A binder for this face of the Thermosynechococcus protein Tsr0549 had a mixed chemical problem to solve. Its strands and loops set greasy aromatic and leucine side chains among arginines, glutamines and threonines, so covering the nonpolar surface risked stripping water from polar groups that would then need new partners.

Target sequence: MSIQLSKRRECGGTWVVDVDLGRSPTAEELATLAQRYGGRCRQFQQLVWLDLPSGRITASLRLSRLTMRLGDKTLEAAIIADLQQLAEGAVVTCGMDV

Starting antibody Fv: VH: QVQLQESGPGLVKPSETLSLTCTVSGGSVSNDFKFNGWIRQPPGKGLEWIGSIVINDILLYNPSLKSRVTISVDTSKNQFSLKMNSMTAADTAVYYCARLAITFLDDSSDDPDLPFDYWGQGTLVTVSS VL: QSALTQPPSVSGAPGQRVAISCTGSSANPDAFSSFHWYQQLPRTAPKLLIYGKDKRASGVPDRFSGSQSGTSASLVITGLQPEDEADYFCQSYDNSIDSFVFGTGTKVTVL

Folding the sequences together gives this model.
């Protein structure tokens, strides 16, 4: 499953990237993403904010779409690649001892 | 500046369904950082949160009212709505639409600030035969 | 009982200081989020006054101040003016019931 991207401009002129994962993310997936980029998650109910060094990602544990407000194009591209991996449902299977 | 305005009937008969609409101007009903919601105030009394909706799908609701309440958004009209079933005289109140702003103003805190930053003027709903 | 309790009324002369308490019903320090305060002038909607314990909303004079300690909060008005005569409500999120809660309300009378 491929992610869907769109860009839009908010009031005040800030560019925003919307990412549709095709499914809702888990809290663990979002925490792992935040840790990878030196940030942290904050949560209220189903809403999760990933605070990163150069911006913020807003997500929901019940929606397939998240929103990126980042000022660093290299970081943005790296996170989009990670989100593509999540959306493809890469499953880590431990070595099978049968 | 964002403005909220309630509309709907001022009189509802007992056991019927209340239906109110809030029209948003100066901003969008669809906002990832803001919740559109409803709060009521019986005459001469305090405030009671009814529920709030984010976008079209996430509903936060007062557990004591959950079974009677539906909140929805119409993005094409820039409106959100309240339906409350099985109205009684105890539901007579001024009904406000209000916007919940969820922010994290202090980077060192995990606790959000959860204020209602904009309110409509309110509409009185009387439940009477 | 109400989750957040306030005195029903307080009064002061012009220029004086009044304080309004808001006390949570739970002793659990994690029961409530940050406290916010609203001013409701006669026959009007509430208006956000103080948020995040101690931050003034846009346009609010610095004679209004807020504080929070544990599950209790306080709104202080110094230099009380006739236009400050209103009802004041605190508000928080009650984690024990997953609901936004408002205080019982305090009427401020300017003598």
């Amino acid at each position: 499953m491929s992610i869907q991207l769109s860009k839009r401009r908010e009031c005040g002129g800030t560019w925003v990237v919307d990412v549709d994962l095709g499914r809702s993310p888990t809290a663990e997936e979002l925490a792992t993403l935040a840790q990878r980029y030196g940030g942290r998650c904050r949560q209220f109910q189903q809403l999760v904010w990933l605070d990163l060094p150069s911006g913020r990602i807003t997500a929901s544990l019940r929606l397939s779409r998240l929103t990126m407000r980042l000022g660093d194009k290299t970081l943005e591209a790296a996170i989009i690649a990670d989100l593509q991996q999540l959306a493809e449902g890469a499953v880590v299977t431990c070595g099978m001892d049968v | 500046q964002v403005q909220l305005q309630e509309s709907g009937p001022g009189l509802v008969k007992p056991s019927e369904t209340l239906s109110l609409t809030c029209t948003v101007s100066g901003g969008s009903v669809s906002n990832d950082f803001k919740f559109n919601g409803w709060i009521r105030q019986p005459p001469g009394k305090g405030l009671e949160w009814i529920g709030s909706i984010v976008i079209n799908d996430i509903l936060l609701y007062n557990p004591s009212l959950k079974s009677r309440v539906t909140i929805s958004v119409d993005t094409s009209k820039n409106q959100f709505s309240l339906k409350m079933n099985s109205m009684t005289a105890a539901d007579t109140a001024v009904y406000y639409c209000a916007r919940l702003a969820i922010t994290f103003l202090d980077d060192s805190s995990d606790d959000p600030d959860l204020p209602f930053d904009y309110w409509g003027q309110g509409t009185l709903v009387t439940v009477s035969s | 009982q109400s989750a957040l309790t306030q005195p029903p009324s307080v009064s002061g002369a012009p220029g004086q200081r009044v304080a309004i308490s808001c006390t949570g019903s739970s002793a659990n320090p994690d029961a409530f989020s940050s406290f916010h305060w609203y001013q409701q002038l006669p026959r009007t909607a509430p208006k956000l006054l103080i948020y995040g314990k101690d931050k003034r909303a846009s346009g609010v004079p610095d004679r209004f101040s807020g504080s929070q300690s544990g599950t209790s909060a306080s709104l202080v008005i110094t230099g009380l003016q006739p236009e400050d005569e209103a009802d004041y409500f605190c508000q928080s999120y009650d984690n024990s019931i997953d609901s936004f809660v408002f205080g019982t309300g305090t009427k401020v009378t300017v003598l």

Every structure and binding effect here was computed, and none was measured. Binder residues carry H: for the heavy chain or L: for the light, target residues have no prefix, and numbering is sequential along each chain. Each mutant was built on and compared with the template, the best design up to that point.

## Mutant 1: H:D32N/H:L60P/H:F104Y

Initially, H:D32 lay against T58, H:L60 against Q45, and H:F104 against R42 and W49. With these mutations, affinity was predicted to fall. No reliable pose emerged to show which was responsible, and the starting design remained the template.

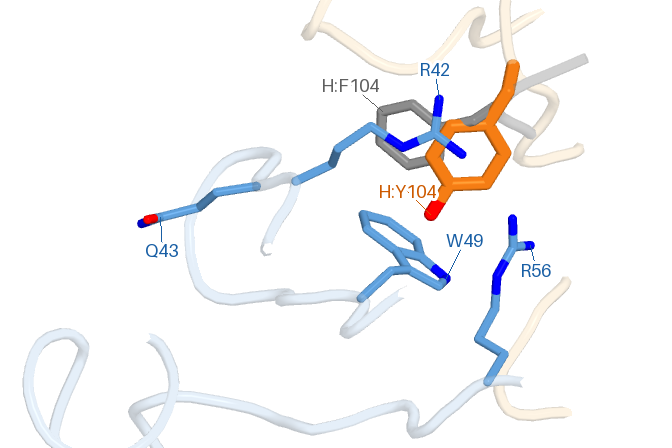
H:F104Y overlaid on the template's pose near R42 and W49, with the old side chain gray, the new one orange and target residues blue. Only one of the repeated predictions is pictured each time, with dashes for its possible hydrogen bonds; a bond that most other predictions lack is treated as absent in the text.

## Mutant 2: H:F33Y/H:I58V/H:P112I

H:F33 touched W49 and R56, H:I58 met Q46 and L63, and H:P112 rested on F44. In the prediction, this mutant outperformed the template, and replaced it.

H:Y33 added a hydrogen bond to D51, H:V58 touched L47 and L63, and H:I112 spanned R42, Q43, F44 and W49. H:D32 gained a salt bridge to R56, although some packing elsewhere disappeared. The new hydroxyl and isoleucine's longer reach may both have helped, but neither was tested alone.

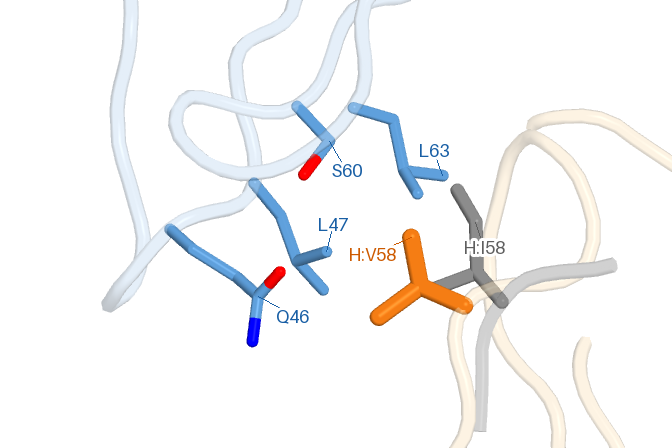
H:I58V near Q46, L47 and L63, with the earlier binder overlaid on the new pose.

## Mutant 3: H:D32Y/H:N56F/H:D110V

H:D32 formed salt bridges with R56 and R69, H:D110 paired with R40, and H:N56 hydrogen-bonded to T58 and T67. The predicted outcome was a loss. The pose was uncertain, but removing two partners for the arginines was a plausible cause.

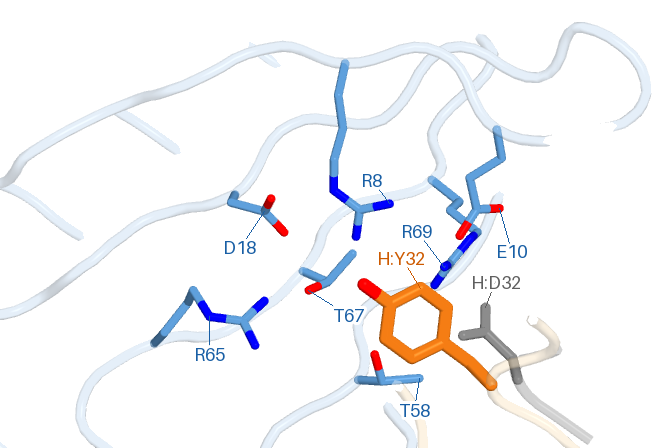
H:D32Y overlaid on the template's pose near T58, T67 and R69.

## Mutant 4: H:D32T/H:N56G/L:Y93Q

The polar contacts of H:D32 and H:N56 were in play again, along with L:Y93, which leaned on F44 and Q45. Computed affinity decreased. In a different pose, L:Q93 still reached F44, but neither H:T32 nor H:G56 kept a stable contact, suggesting that losing their polar bonds was costly.

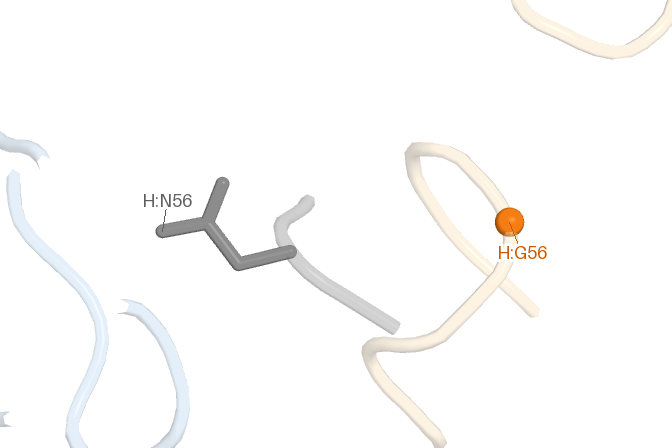
H:N56G with the template overlaid on the new pose and no target residue near enough to draw.

## Mutant 5: H:D32Y/H:F35H/H:D107W

H:D32 bridged its two arginines, H:F35 touched W49, and the backbone of H:D107 bonded to R40. Carrying these mutations, the binder was expected to attach far less firmly. There was no dependable pose, though trading two acids for bulky rings probably suited this positive surface poorly.

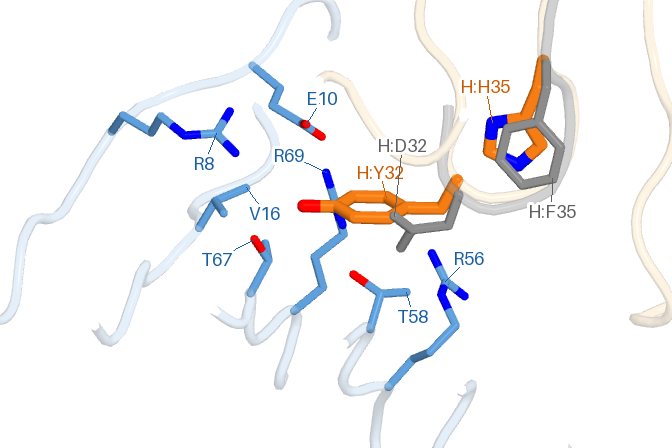
H:D32Y/H:F35H overlaid on the template's pose near R56, T58 and R69.

## Mutant 6: H:F104K/H:D107E/L:Y93L

H:F104 lay along R42, H:D107 made its backbone bond to R40, and L:Y93 covered F44 and Q45. Together, the mutations appeared inconsequential for predicted binding and were not kept. The pose changed, leaving L:L93 on F44 and the other two without lasting contacts, which did not explain the tie.

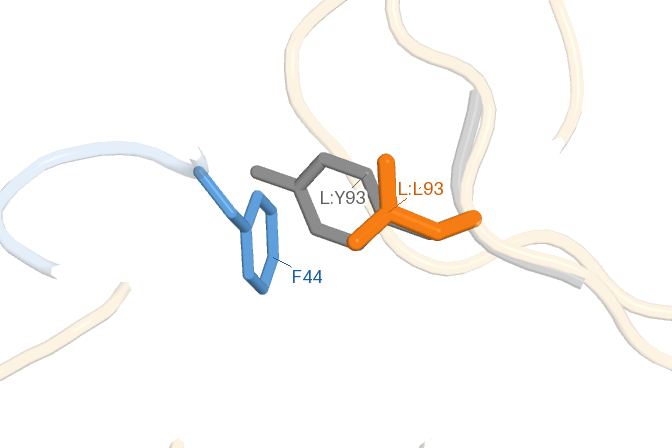
L:Y93L beside F44, with the template overlaid on the new pose.

## Mutant 7: H:L60K/H:I102N/L:Y93F

H:L60 grazed Q46, H:I102 sat against W49, and L:Y93 met F44 and Q45. With this trio, affinity was predicted to fall sharply. The complex could not be placed reliably, but making two greasy side chains polar may have weakened the nonpolar packing.

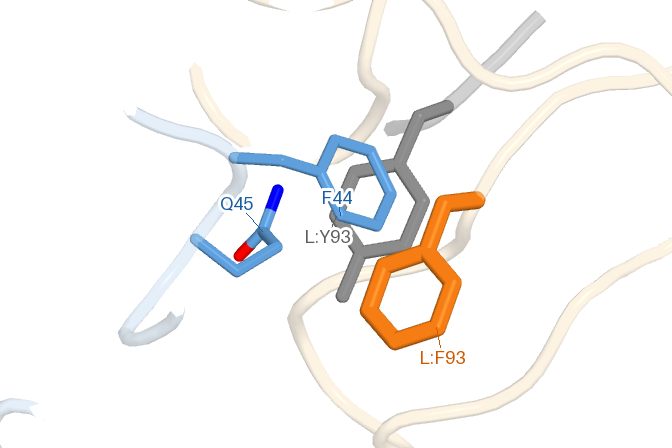
L:Y93F beside F44 and Q45.

## Mutant 8: H:F35Y/H:I102M/H:I112Y

All three original residues touched W49, and H:I112 also reached R42, Q43 and F44. The modelled mutant performed worse than the template. Longer side chains might have crowded W49, though there was no trustworthy pose to confirm it.

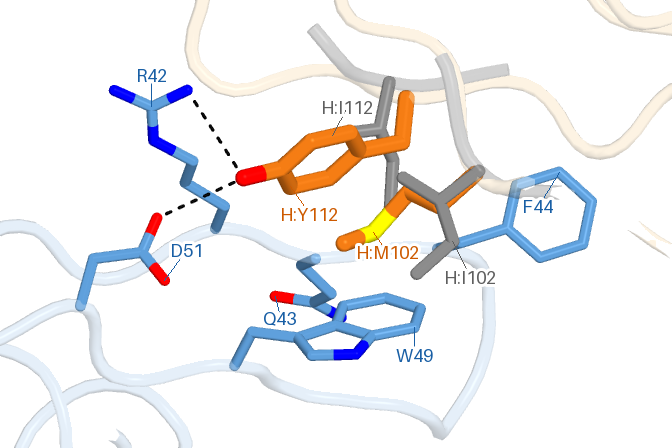
H:I102M/H:I112Y near R42, F44 and W49.

## Mutant 9: L:Y93F

This removed only the hydroxyl from the ring lying against F44 and Q45. The predicted outcome was a wash, and tyrosine stayed. Phenylalanine kept both contacts, so the hydroxyl seemed dispensable, pointing to the heavy-chain mutations as the likelier trouble in mutant 7.

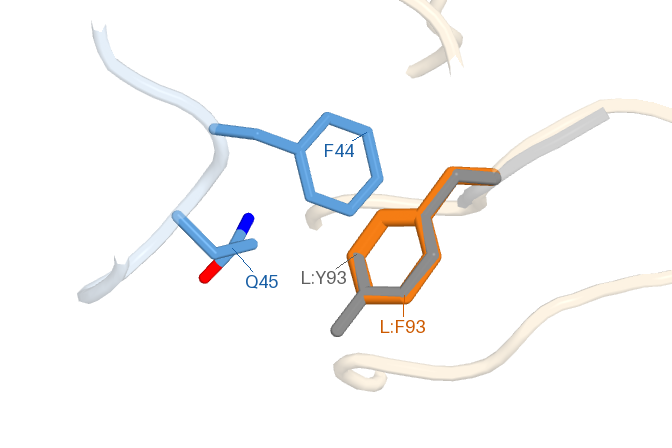
L:Y93F with target residues F44 and Q45.

## Mutant 10: H:D32L/H:V58L/H:L60F

H:D32 paired with R56 and R69, H:V58 touched L47 and L63, and H:L60 skimmed Q46. Modelled affinity decreased. No clear pose resulted, but leucine could not replace aspartate's salt bridges, and the added bulk elsewhere may have contributed.

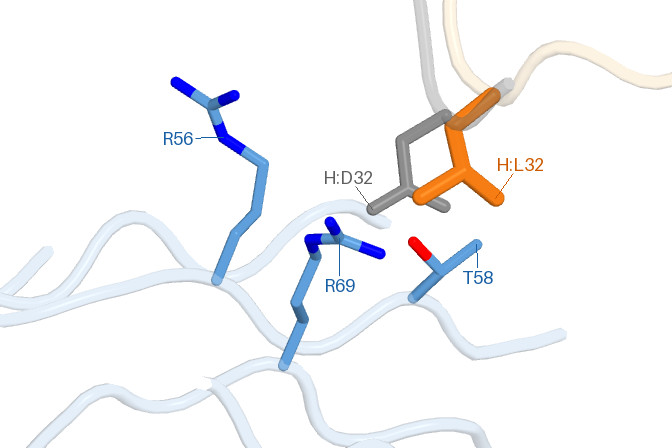
H:D32L near R56, T58 and R69.

## Mutant 11: H:F104L/H:I112L/L:S33D

H:F104 met R42, H:I112 covered R42 through F44 plus W49, and L:S33 brushed F44. So changed, the binder was expected to attach less firmly. With the geometry unresolved, altered packing and a new charge near F44 were both possible causes.

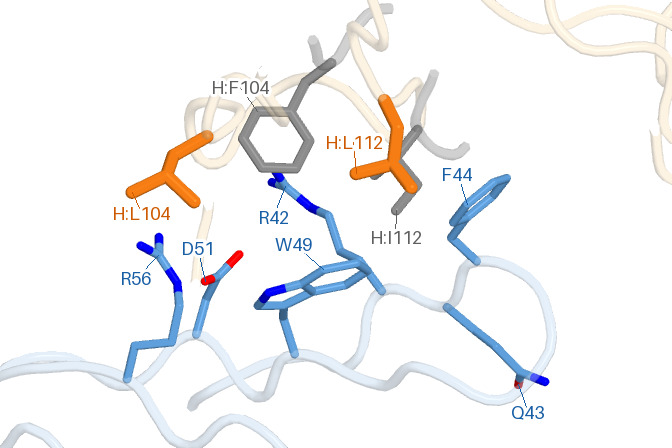
H:F104L/H:I112L near R42, Q43, F44 and W49.

## Mutant 12: H:N56L

H:N56 hydrogen-bonded to T58 and T67, and through its backbone to R65. Leucine appeared beneficial to predicted binding, and this mutant became the template.

H:L56 kept the backbone bond and nestled against T58, A59, S60, L63 and L66. Nonpolar packing apparently outweighed the amide's hydrogen bonds, which water could also supply. Farther away, H:D106 gained a salt bridge to R42 while H:D110 lost its bridge to R40.

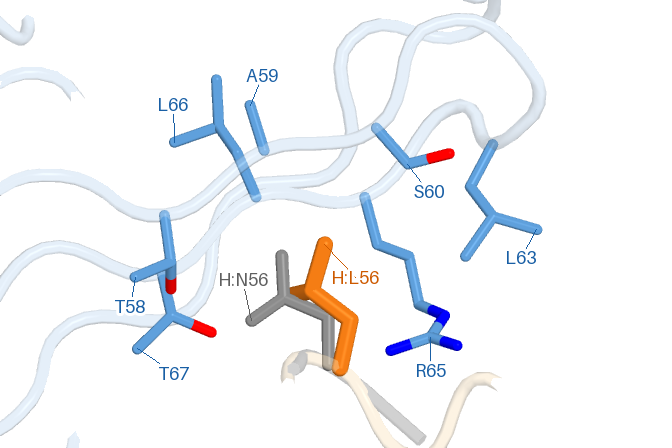
H:N56L among T58, A59, S60, L63 and L66.

## Mutant 13: H:D32G/H:L105R/L:Y93H

H:D32 held R56 and R69, H:L105 just reached R42, and L:Y93 touched F44 while hydrogen-bonding to Q45. With these mutations, affinity was predicted to fall steeply.

H:G32 made only glancing contacts, H:R105 bonded to R42 through its backbone, and L:H93 kept its packing but lost the hydrogen bond. The missing salt bridges, including that of H:D106, were likely contributors, as was adding positive charge near arginines.

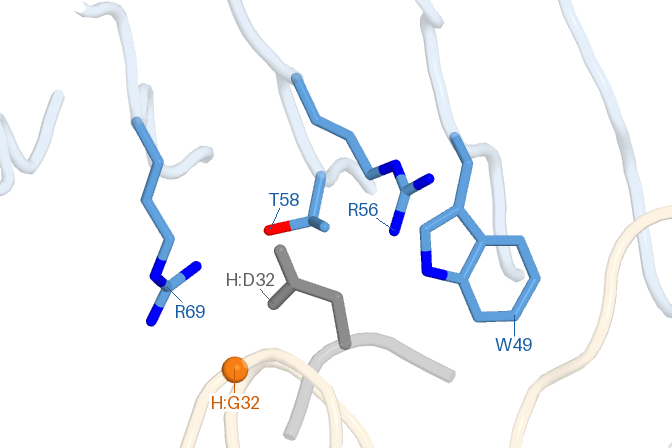
H:D32G near W49, R56, T58 and R69.

## Mutant 14: H:K34D

H:K34 had no persistent contact with the target. In the prediction, this charge reversal performed far worse than the template. Aspartate made no stable contact either, but others shifted, with H:I112 leaving F44 and H:F35 reaching it. The contacts gave no clear explanation; an effect on loop shape was one possibility.

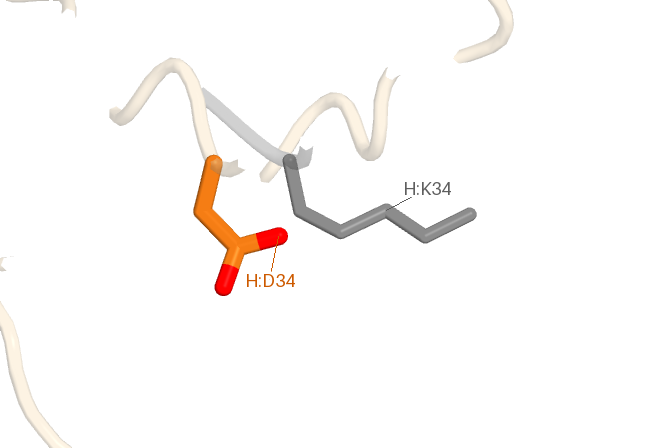
H:K34D, with no target residue near enough to draw.

## Mutant 15: H:V54H/H:I55H/H:L59T

H:V54 touched L47, H:I55 lay against L47, W49 and T58, and H:L59 had no regular partner. The predicted outcome was a gain, and all three mutations entered the template.

H:H54 stayed on L47, H:H55 grazed R65, T67 and R69, and H:T59 brushed Q46. New hydrogen bonds joined the H:S30 backbone to R69 and H:D32 to T58. Since the mutated residues lost packing overall, the benefit may have come indirectly, through neighbors settling differently.

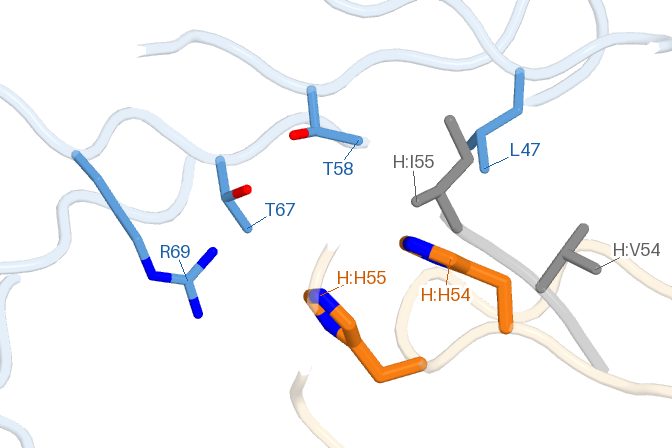
H:V54H/H:I55H near L47, T58, T67 and R69, with the earlier binder overlaid on the new pose.

## Mutant 16: H:D107E

H:D107 hydrogen-bonded to R40 through its backbone. Computed affinity was roughly maintained, and the template kept aspartate. Glutamate preserved both bond and charge, which probably made its extra length unimportant.

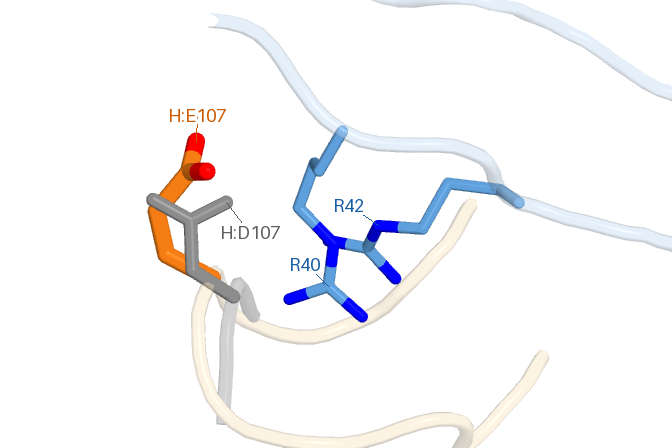
H:D107E near R40 and R42.

## The best design and its lessons

The best design was mutant 15, which combined H:F33Y/H:V54H/H:I55H/H:N56L/H:I58V/H:L59T/H:P112I. It had a confidently modelled interface and was predicted to bind far better than the start.

Final sequence: VH: QVQLQESGPGLVKPSETLSLTCTVSGGSVSNDYKFNGWIRQPPGKGLEWIGSIHHLDVTLYNPSLKSRVTISVDTSKNQFSLKMNSMTAADTAVYYCARLAITFLDDSSDDIDLPFDYWGQGTLVTVSS VL: QSALTQPPSVSGAPGQRVAISCTGSSANPDAFSSFHWYQQLPRTAPKLLIYGKDKRASGVPDRFSGSQSGTSASLVITGLQPEDEADYFCQSYDNSIDSFVFGTGTKVTVL

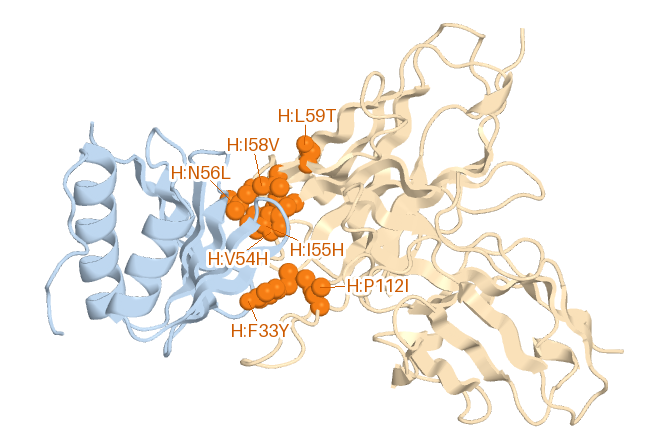
The final complex, with the target pale blue, the binder pale orange and side chains changed from the start as orange spheres.

The predictions favored nonpolar cover for the target's greasy residues: H:Y33, H:I102 and H:F104 on W49, H:F35 and H:H54 on L47, and H:L60, H:I112, H:L114, L:Y93 and L:F100 around F44. Leucine at H:56, against T58, A59 and L66, was the only gain traced to a single mutation. Phenylalanine at L:93 and glutamate at H:107 were tolerated.

For the arginines, the predictions favored acids and backbone hydrogen bonds: H:D32 with R56 and R69, H:D57 with R65, and the third heavy-chain binding loop along R40 and R42. Every mutant that replaced H:D32 fared worse, although each carried other mutations too. The predictions also argued, tentatively, against extra bulk or polarity at H:35 and H:102 beside W49, and directly against aspartate at H:34, even though that position made no steady contact with the target.